Designing a minibinder against a MerR family regulator from Snodgrassella

The target was a MerR family transcriptional regulator from Snodgrassella, possibly a single domain of the protein, and the binder was a 71-residue minibinder.

Target sequence: MNNIQQDIELSFDDLVRACDNQSSWVLSLIAESVIPATQKPELERYTGYHMAIARRAWRIHRDFDASASATALILQLLDEVEDLRRRG

Starting binder: MSDKEEIISEFIEAVKLAYVKYKRAKKSGKSTKRFKRYADGLEEFYNNVKDLLSDEERKDVEKILKEMRSS

Modelled complex:
């Protein structure tokens, strides 16, 4: 079973493809720490979690023309809402 | 579009959460300065989507953002 590397090893290009080939958008997500900050994103390995976040952020940007910083704040607050709901 | 409605609903929840945190900080005597930055970011998104909100939703969001910015 050698699929574990493909399941947890996504490239920067994979994230860009998931964001309609908008590499500058993915770089902006890294700059806002929505995706882990790195100096060499093309050498970094990403997980399916990072792919899911990038796609969610892309939809917010695409559908509402939100900046990367506004998108990052919305995602942060939504994570906190989910945490609060779990506590009751 | 259900995706757009979901994101709008999540935005309103985010505004309400920020307001709860703002009120807790104010009651506890803690700094509320960070909530000016929250209001700035939330207002940017609000200006992009306000035409999609109801009159009641717009009034609620604007009141919250104005109060948080005044800190």
């Amino acid at each position: 079973m050698n699929n574990i590397q493909q399941d947890i090893e996504l490239s920067f290009d994979d994230l860009v493809r998931a964001c309609d080939n908008q590499s500058s958008w993915v770089l902006s997500l890294i700059a806002e720490s929505v995706i882990p900050a790195t100096q060499k994103p093309e050498l970094e390995r990403y997980t399916g979690y990072h792919m899911a976040i990038a796609r969610r952020a892309w939809r917010i940007h695409r559908d509402f023309d939100a900046s990367a910083s506004a998108t990052a704040l919305i995602l942060q607050l939504l994570d906190e809402v989910e945490d609060l709901r779990r506590r009751g | 579009m259900s995706d757009k409605e979901e994101i709008i609903s999540e935005f309103i929840e985010a505004v309400k959460l920020a307001y709860v945190k703002y009120k807790r900080a104010k009651k506890s005597g803690k700094s509320t300065k960070r909530f000016k930055r929250y209001a700035d970011g939330l207002e940017e998104f609000y200006n992009n989507v306000k035409d999609l909100l109801s009159d009641e939703e717009r009034k609620d969001v604007e009141k919250i953002l104005k109060e948080m910015r005044s800190s």

The site ran from about I60 to R85 of the target, across helical segments and a loop at D65, A66 and S67. It mixed hydrophobic residues such as F64, L73 and L77 with charged ones such as E80 and R85, and the binder met it with two helices. All structures and binding changes here were computed with a model, and none was measured. Each variant was made from the best design so far, called the template, and compared with it. Substitutions always refer to the binder.

Compared with the starting template, the binder carrying K21→R showed essentially no change in predicted affinity. K21, on the first helix, formed a salt bridge with the target's E80, and arginine did the same. Either long, positive side chain appeared to serve, and the template kept its lysine.

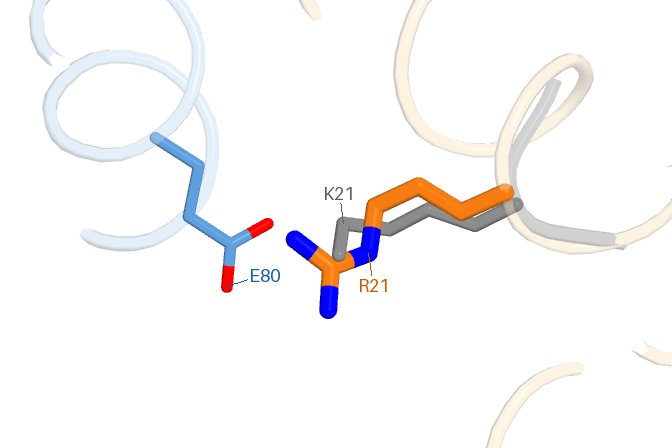
K21→R beside the target's E80, with the old side chain in gray, the new one in orange and target residues in blue. Only one of the repeated predictions is pictured each time, with dashes for its possible hydrogen bonds; the text follows the consensus of the predictions, so the two can differ.

With V49→W, predicted binding suffered. V49, on the second helix, rested against the target's F64, but the tryptophan variant could not be placed reliably on the target. The large indole ring may not have fitted where a compact valine had, though no dependable contacts were available to confirm this.

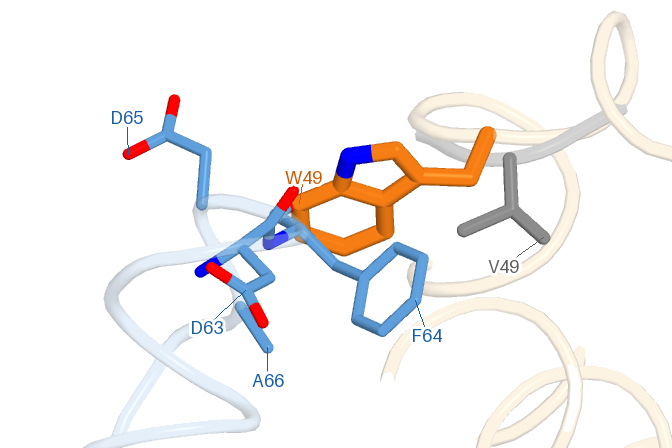
V49→W laid onto the earlier design's pose, near the target's D63, F64, D65 and A66.

The predicted affinity conferred by A14→H trailed that of the template. A14, on the first helix, lay against the target's L77, and the histidine variant had no trustworthy binding arrangement. Alanine lets a helix approach a hydrophobic surface closely, which a larger, polar ring plausibly prevented.

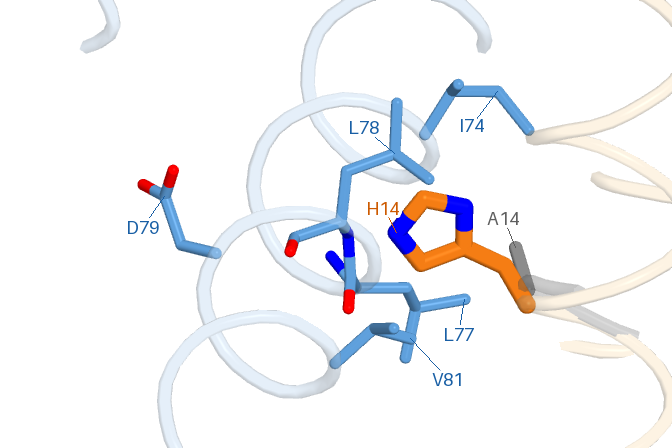
A14→H laid onto the earlier design's pose, near the target's I74, L77, L78, D79 and V81.

The G41→L substitution seemed to help predicted binding greatly. Glycine, on the second helix, only grazed the target's A70 and L73, whereas leucine nestled against both and reached S69. Elsewhere, the target's L77 gained contact with the binder's A18 and lost it with L42. Leucine probably filled space that glycine had left empty, and it also favors a helix more than glycine does. This variant became the template.

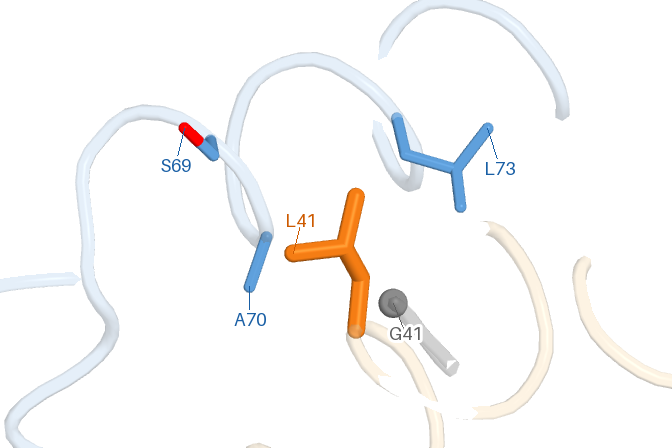
G41→L with the target's S69, A70 and L73.

The variant combining E13→D, N48→K and L52→M was predicted to bind more tightly than the template. D13 kept the salt bridge to the target's R85 and added contact with V81. N48 had hydrogen-bonded to the target's backbone at F64 and D65. Lysine kept the bond to D65, lay along D65 and A66, and formed a salt bridge with D65. Position 52 only brushed the target's F64 with either side chain. The new charge pair was an appealing explanation, but this variant could not apportion the gain. All three substitutions were carried forward.

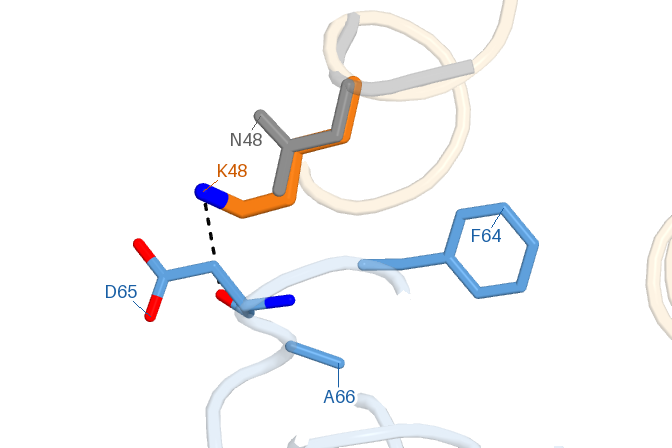
N48→K with the target's F64, D65 and A66.

With F11→Y, A14→E and E44→Q together, the modelled interaction was strongly disfavored. In the template, F11 touched the target's I74, A14 touched L77, and E44 hydrogen-bonded to the side chain and backbone of S67. The variant yielded no reliable complex. A larger, polar residue at 14 would have been unwelcome for the same reason as histidine, but the other substitutions could also have contributed.

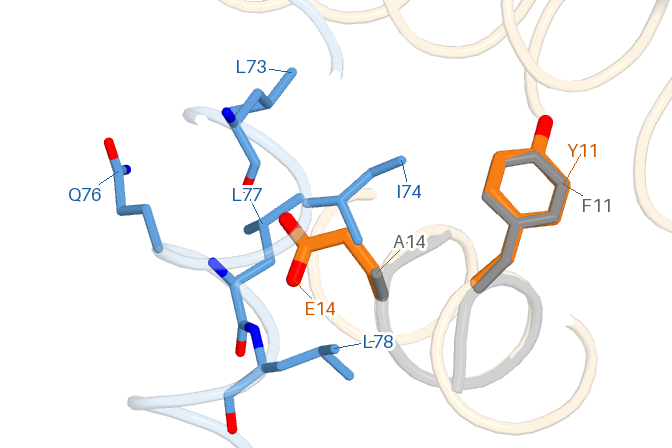
A14→E and F11→Y laid onto the earlier design's pose, near the target's L73, I74, Q76, L77 and L78.

Relative to the template, the binder carrying L17→F had about the same predicted affinity. Leucine, on the first helix, contacted the target's L77, E80 and V81, while phenylalanine gave up L77 and reached L84. One hydrophobic contact apparently paid for the other, and leucine stayed.

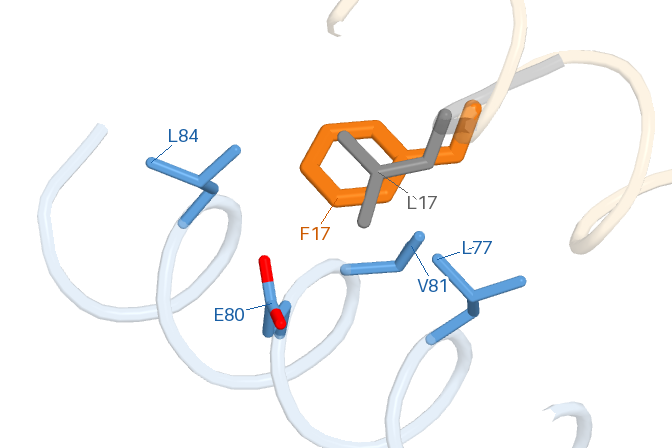
L17→F with the target's L77, E80, V81 and L84.

For D3→W, E10→D and K21→N, computed binding weakened. D3 had no lasting contact, whereas tryptophan lay against the target's R59 and I60 and hydrogen-bonded to D63. Meanwhile the binder's K4 lost contact with the target's D63, and I8 with F64. D10 kept the salt bridge to the target's R56 and the contact with L78, and no longer sat close to the like-charged E82. N21 reduced the salt bridge with E80 to a hydrogen bond. That lost charge pair and the disturbance near the binder's N-terminus may have outweighed the additions.

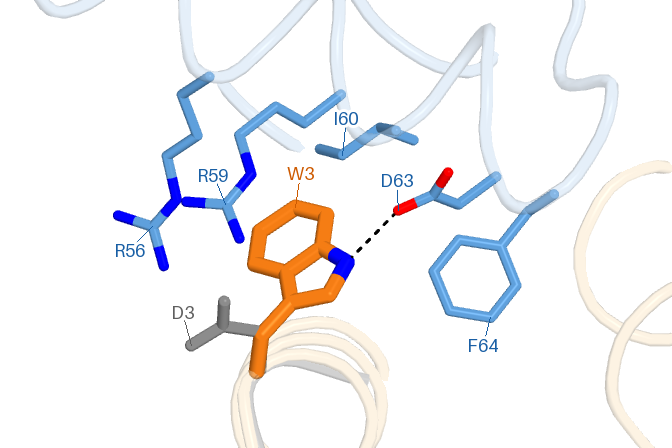
D3→W with the target's R56, R59, I60, D63 and F64.

The affinity predicted for D13→P, F45→M and V49→H fell far below the template's. Proline lost the salt bridge with the target's R85 and tends to disrupt a helix. M45, on the second helix, kept the target's F64, A66 and I74 but traded I60 for A70. H49 still touched F64 and hydrogen-bonded to its backbone. The binder's K4 also lost the target's D63 and F64, and I7 lost I60, suggesting that the first helix had shifted. No single substitution could be blamed.

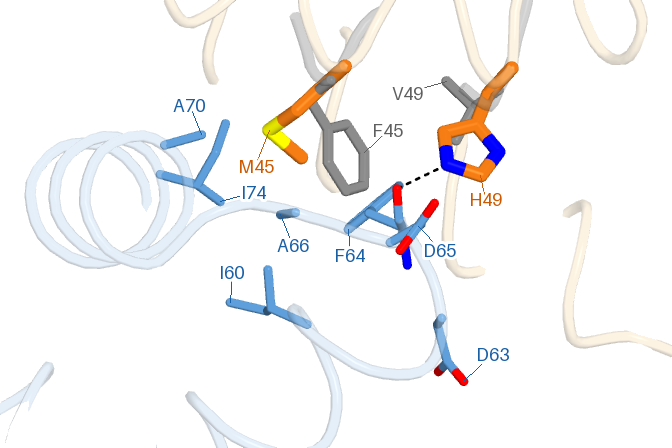
F45→M and V49→H with the target's I60, D63, F64, D65, A66, A70 and I74.

Combining E10→D, K21→N and L41→F appeared to hurt predicted binding badly. D10 and N21 behaved as before, and F41 touched the same target residues as leucine: S69, A70 and L73. The drop was larger than when D10 and N21 accompanied W3, hinting that a rigid aromatic ring suited position 41 poorly. The contacts did not show why, and the comparison did not isolate it.

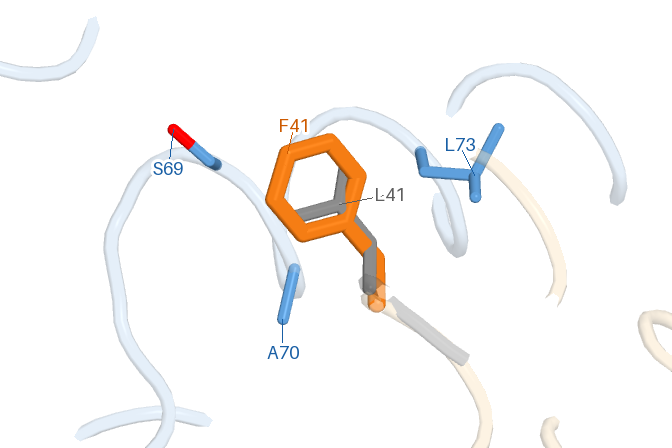
L41→F with the target's S69, A70 and L73.

The variant with K4→Q, L17→A and L41→M was predicted to bind more loosely than the template. Q4 retained contact with the target's D63 and F64. A17 hardly reached the target's L77 and V81, and M41 kept S69 and L73 but lost A70. The binder's A14 and K21 gained contact with the target's I74 and E80, respectively, but this probably did not repay the thinner hydrophobic coverage.

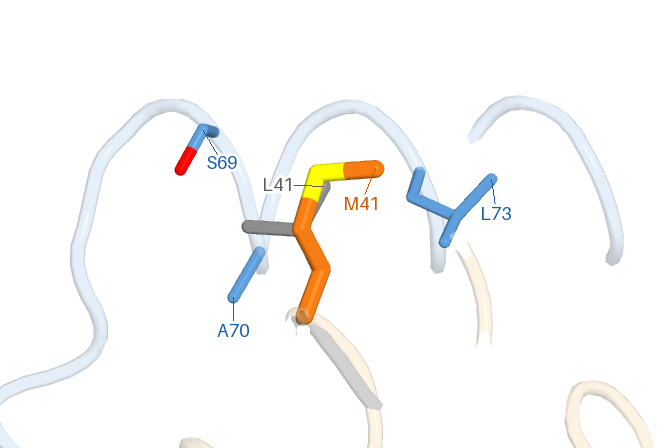
L41→M with the target's S69, A70 and L73.

Under L17→R, Y38→D and E44→Y, association with the target was predicted to be much less favorable. In the template, Y38 on the second helix leaned on the target's L73 and hydrogen-bonded to Q76, while L17 covered L77 and V81, and E44 bonded to S67. The variant had no dependable placement. Putting charges against hydrophobic surface and removing the glutamate that held S67 were both plausible causes.

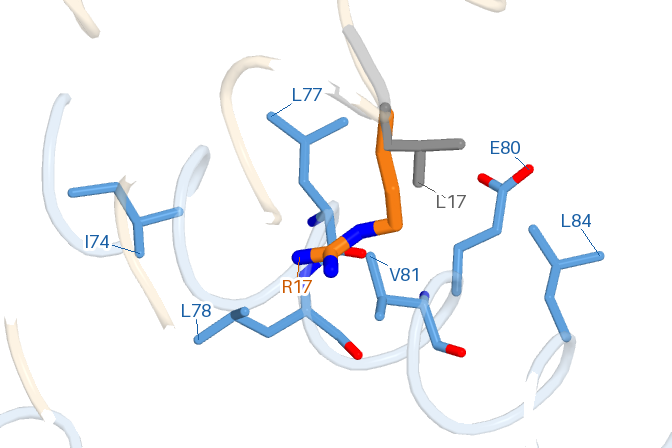
L17→R laid onto the earlier design's pose, near the target's I74, L77, L78, E80, V81 and L84.

Compared with the template, the binder carrying K48→D lost predicted affinity. Lysine's salt bridge and backbone hydrogen bond with the target's D65 disappeared, leaving aspartate only marginally in touch with F64 and D65. The binder's F45 also lost the target's I60. This single substitution supported the idea that a long, positive side chain suited the acidic loop better than a short, negative one.

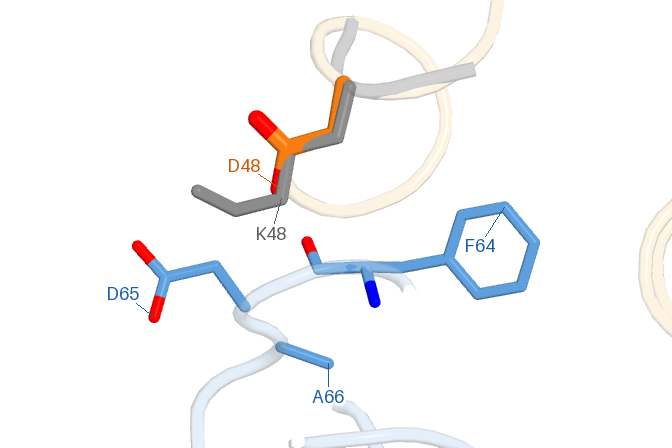
K48→D with the target's F64, D65 and A66.

When K4→W, I7→T and L17→F were combined, modelled binding declined. W4 kept the target's F64 but lost D63. I7, on the first helix, had touched the target's R59, I60 and F64, whereas the smaller, more polar threonine reached only F64. F17 again exchanged L77 for L84. Since L17→F alone had been neutral, the loss more likely came from position 4, position 7 or both.

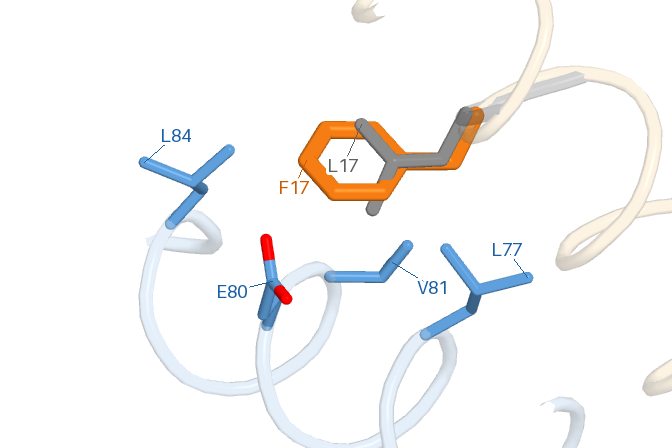
L17→F with the target's L77, E80, V81 and L84.

The predicted affinity conferred by I7→F, F11→W and A39→G exceeded the template's. F7 gave up the target's R59, kept I60 and F64, and extended to I74 and L78. W11 touched I74 as phenylalanine had, and position 39 made no persistent contact before or after. The binder's E10 switched its salt bridge from the target's R56 to R85 and left L78, while L17 left L77. The wider hydrophobic reach of F7 was a plausible source of the gain, though it was not tested alone. All three substitutions entered the template.

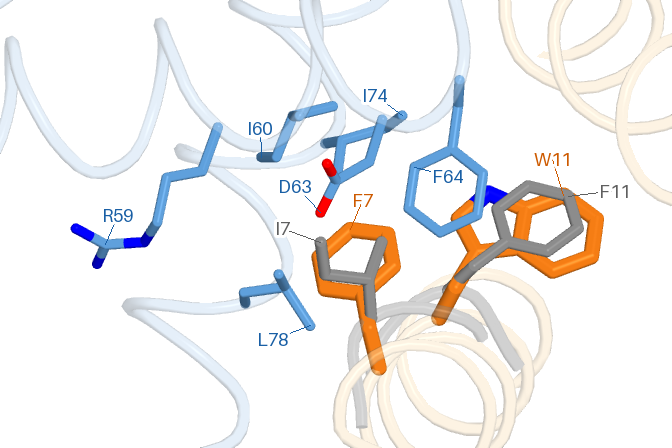
I7→F and F11→W with the target's R59, I60, D63, F64, I74 and L78.

The F45→Y substitution seemed to hurt predicted binding severely. Phenylalanine sat against the target's F64, A66 and I74. Tyrosine kept these, added I60 and A70, and hydrogen-bonded to the side chain and backbone of T71. Elsewhere, the binder's F7 lost the target's L78, I8 lost F64, and E10 returned from R85 to R56, while L17 and K21 gained contact with L77. Accommodating the hydroxyl in greasy surroundings may have cost more than its hydrogen bonds returned. More contacts at one residue did not make a better interface.

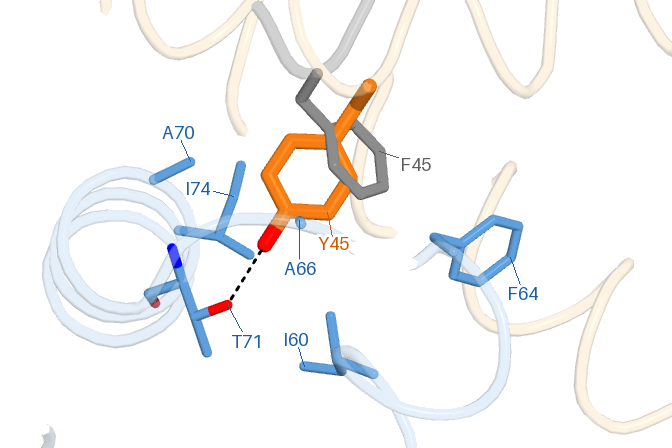
F45→Y with the target's I60, F64, A66, A70, T71 and I74.

The best design overall carried I7→F, F11→W, E13→D, A39→G, G41→L, N48→K and L52→M. It was predicted to bind far better than the starting binder, with a confidently modelled interface.

Final binder: MSDKEEFISEWIDAVKLAYVKYKRAKKSGKSTKRFKRYGDLLEEFYNKVKDMLSDEERKDVEKILKEMRSS

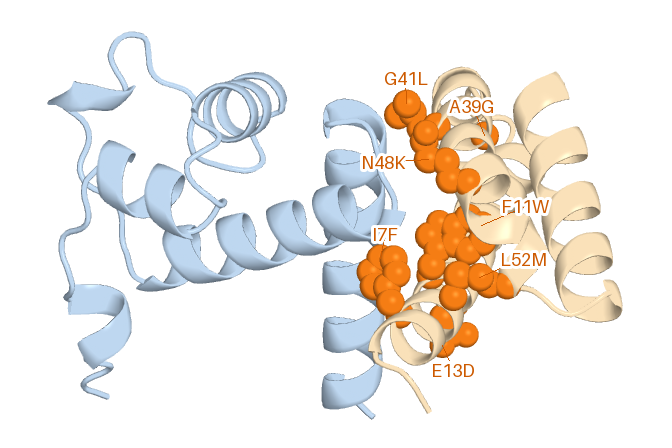
The whole final complex, with the target in pale blue, the binder in pale orange and side chains that differ from the start as orange spheres.

Taken together, the predictions favored hydrophobic side chains sized to their places. The clearest gain came from leucine at binder position 41, against the target's S69, A70 and L73. The binder's F7, W11 and F45 covered the target's patch around I60, F64, I74 and L78, although the first two were introduced only as part of a group. Small residues were favored at binder position 14, facing the target's L77, and at 49, facing F64. Position 17 accepted leucine or phenylalanine.

Around this core, the predictions favored complementary charges: lysine at binder position 48 for the target's D65, lysine or arginine at 21 for E80, and acidic residues at 10 and 13 near R85. The binder's Y38 and E44 supplied hydrogen bonds to the target's Q76 and S67, though neither was varied alone. The substitutions most clearly disfavored were histidine at 14, tryptophan at 49, aspartate at 48 and tyrosine at 45. Evidence from combined substitutions also argued, less firmly, against proline in the first helix, small residues at 7 and 17, and charges facing the target's hydrophobic surface.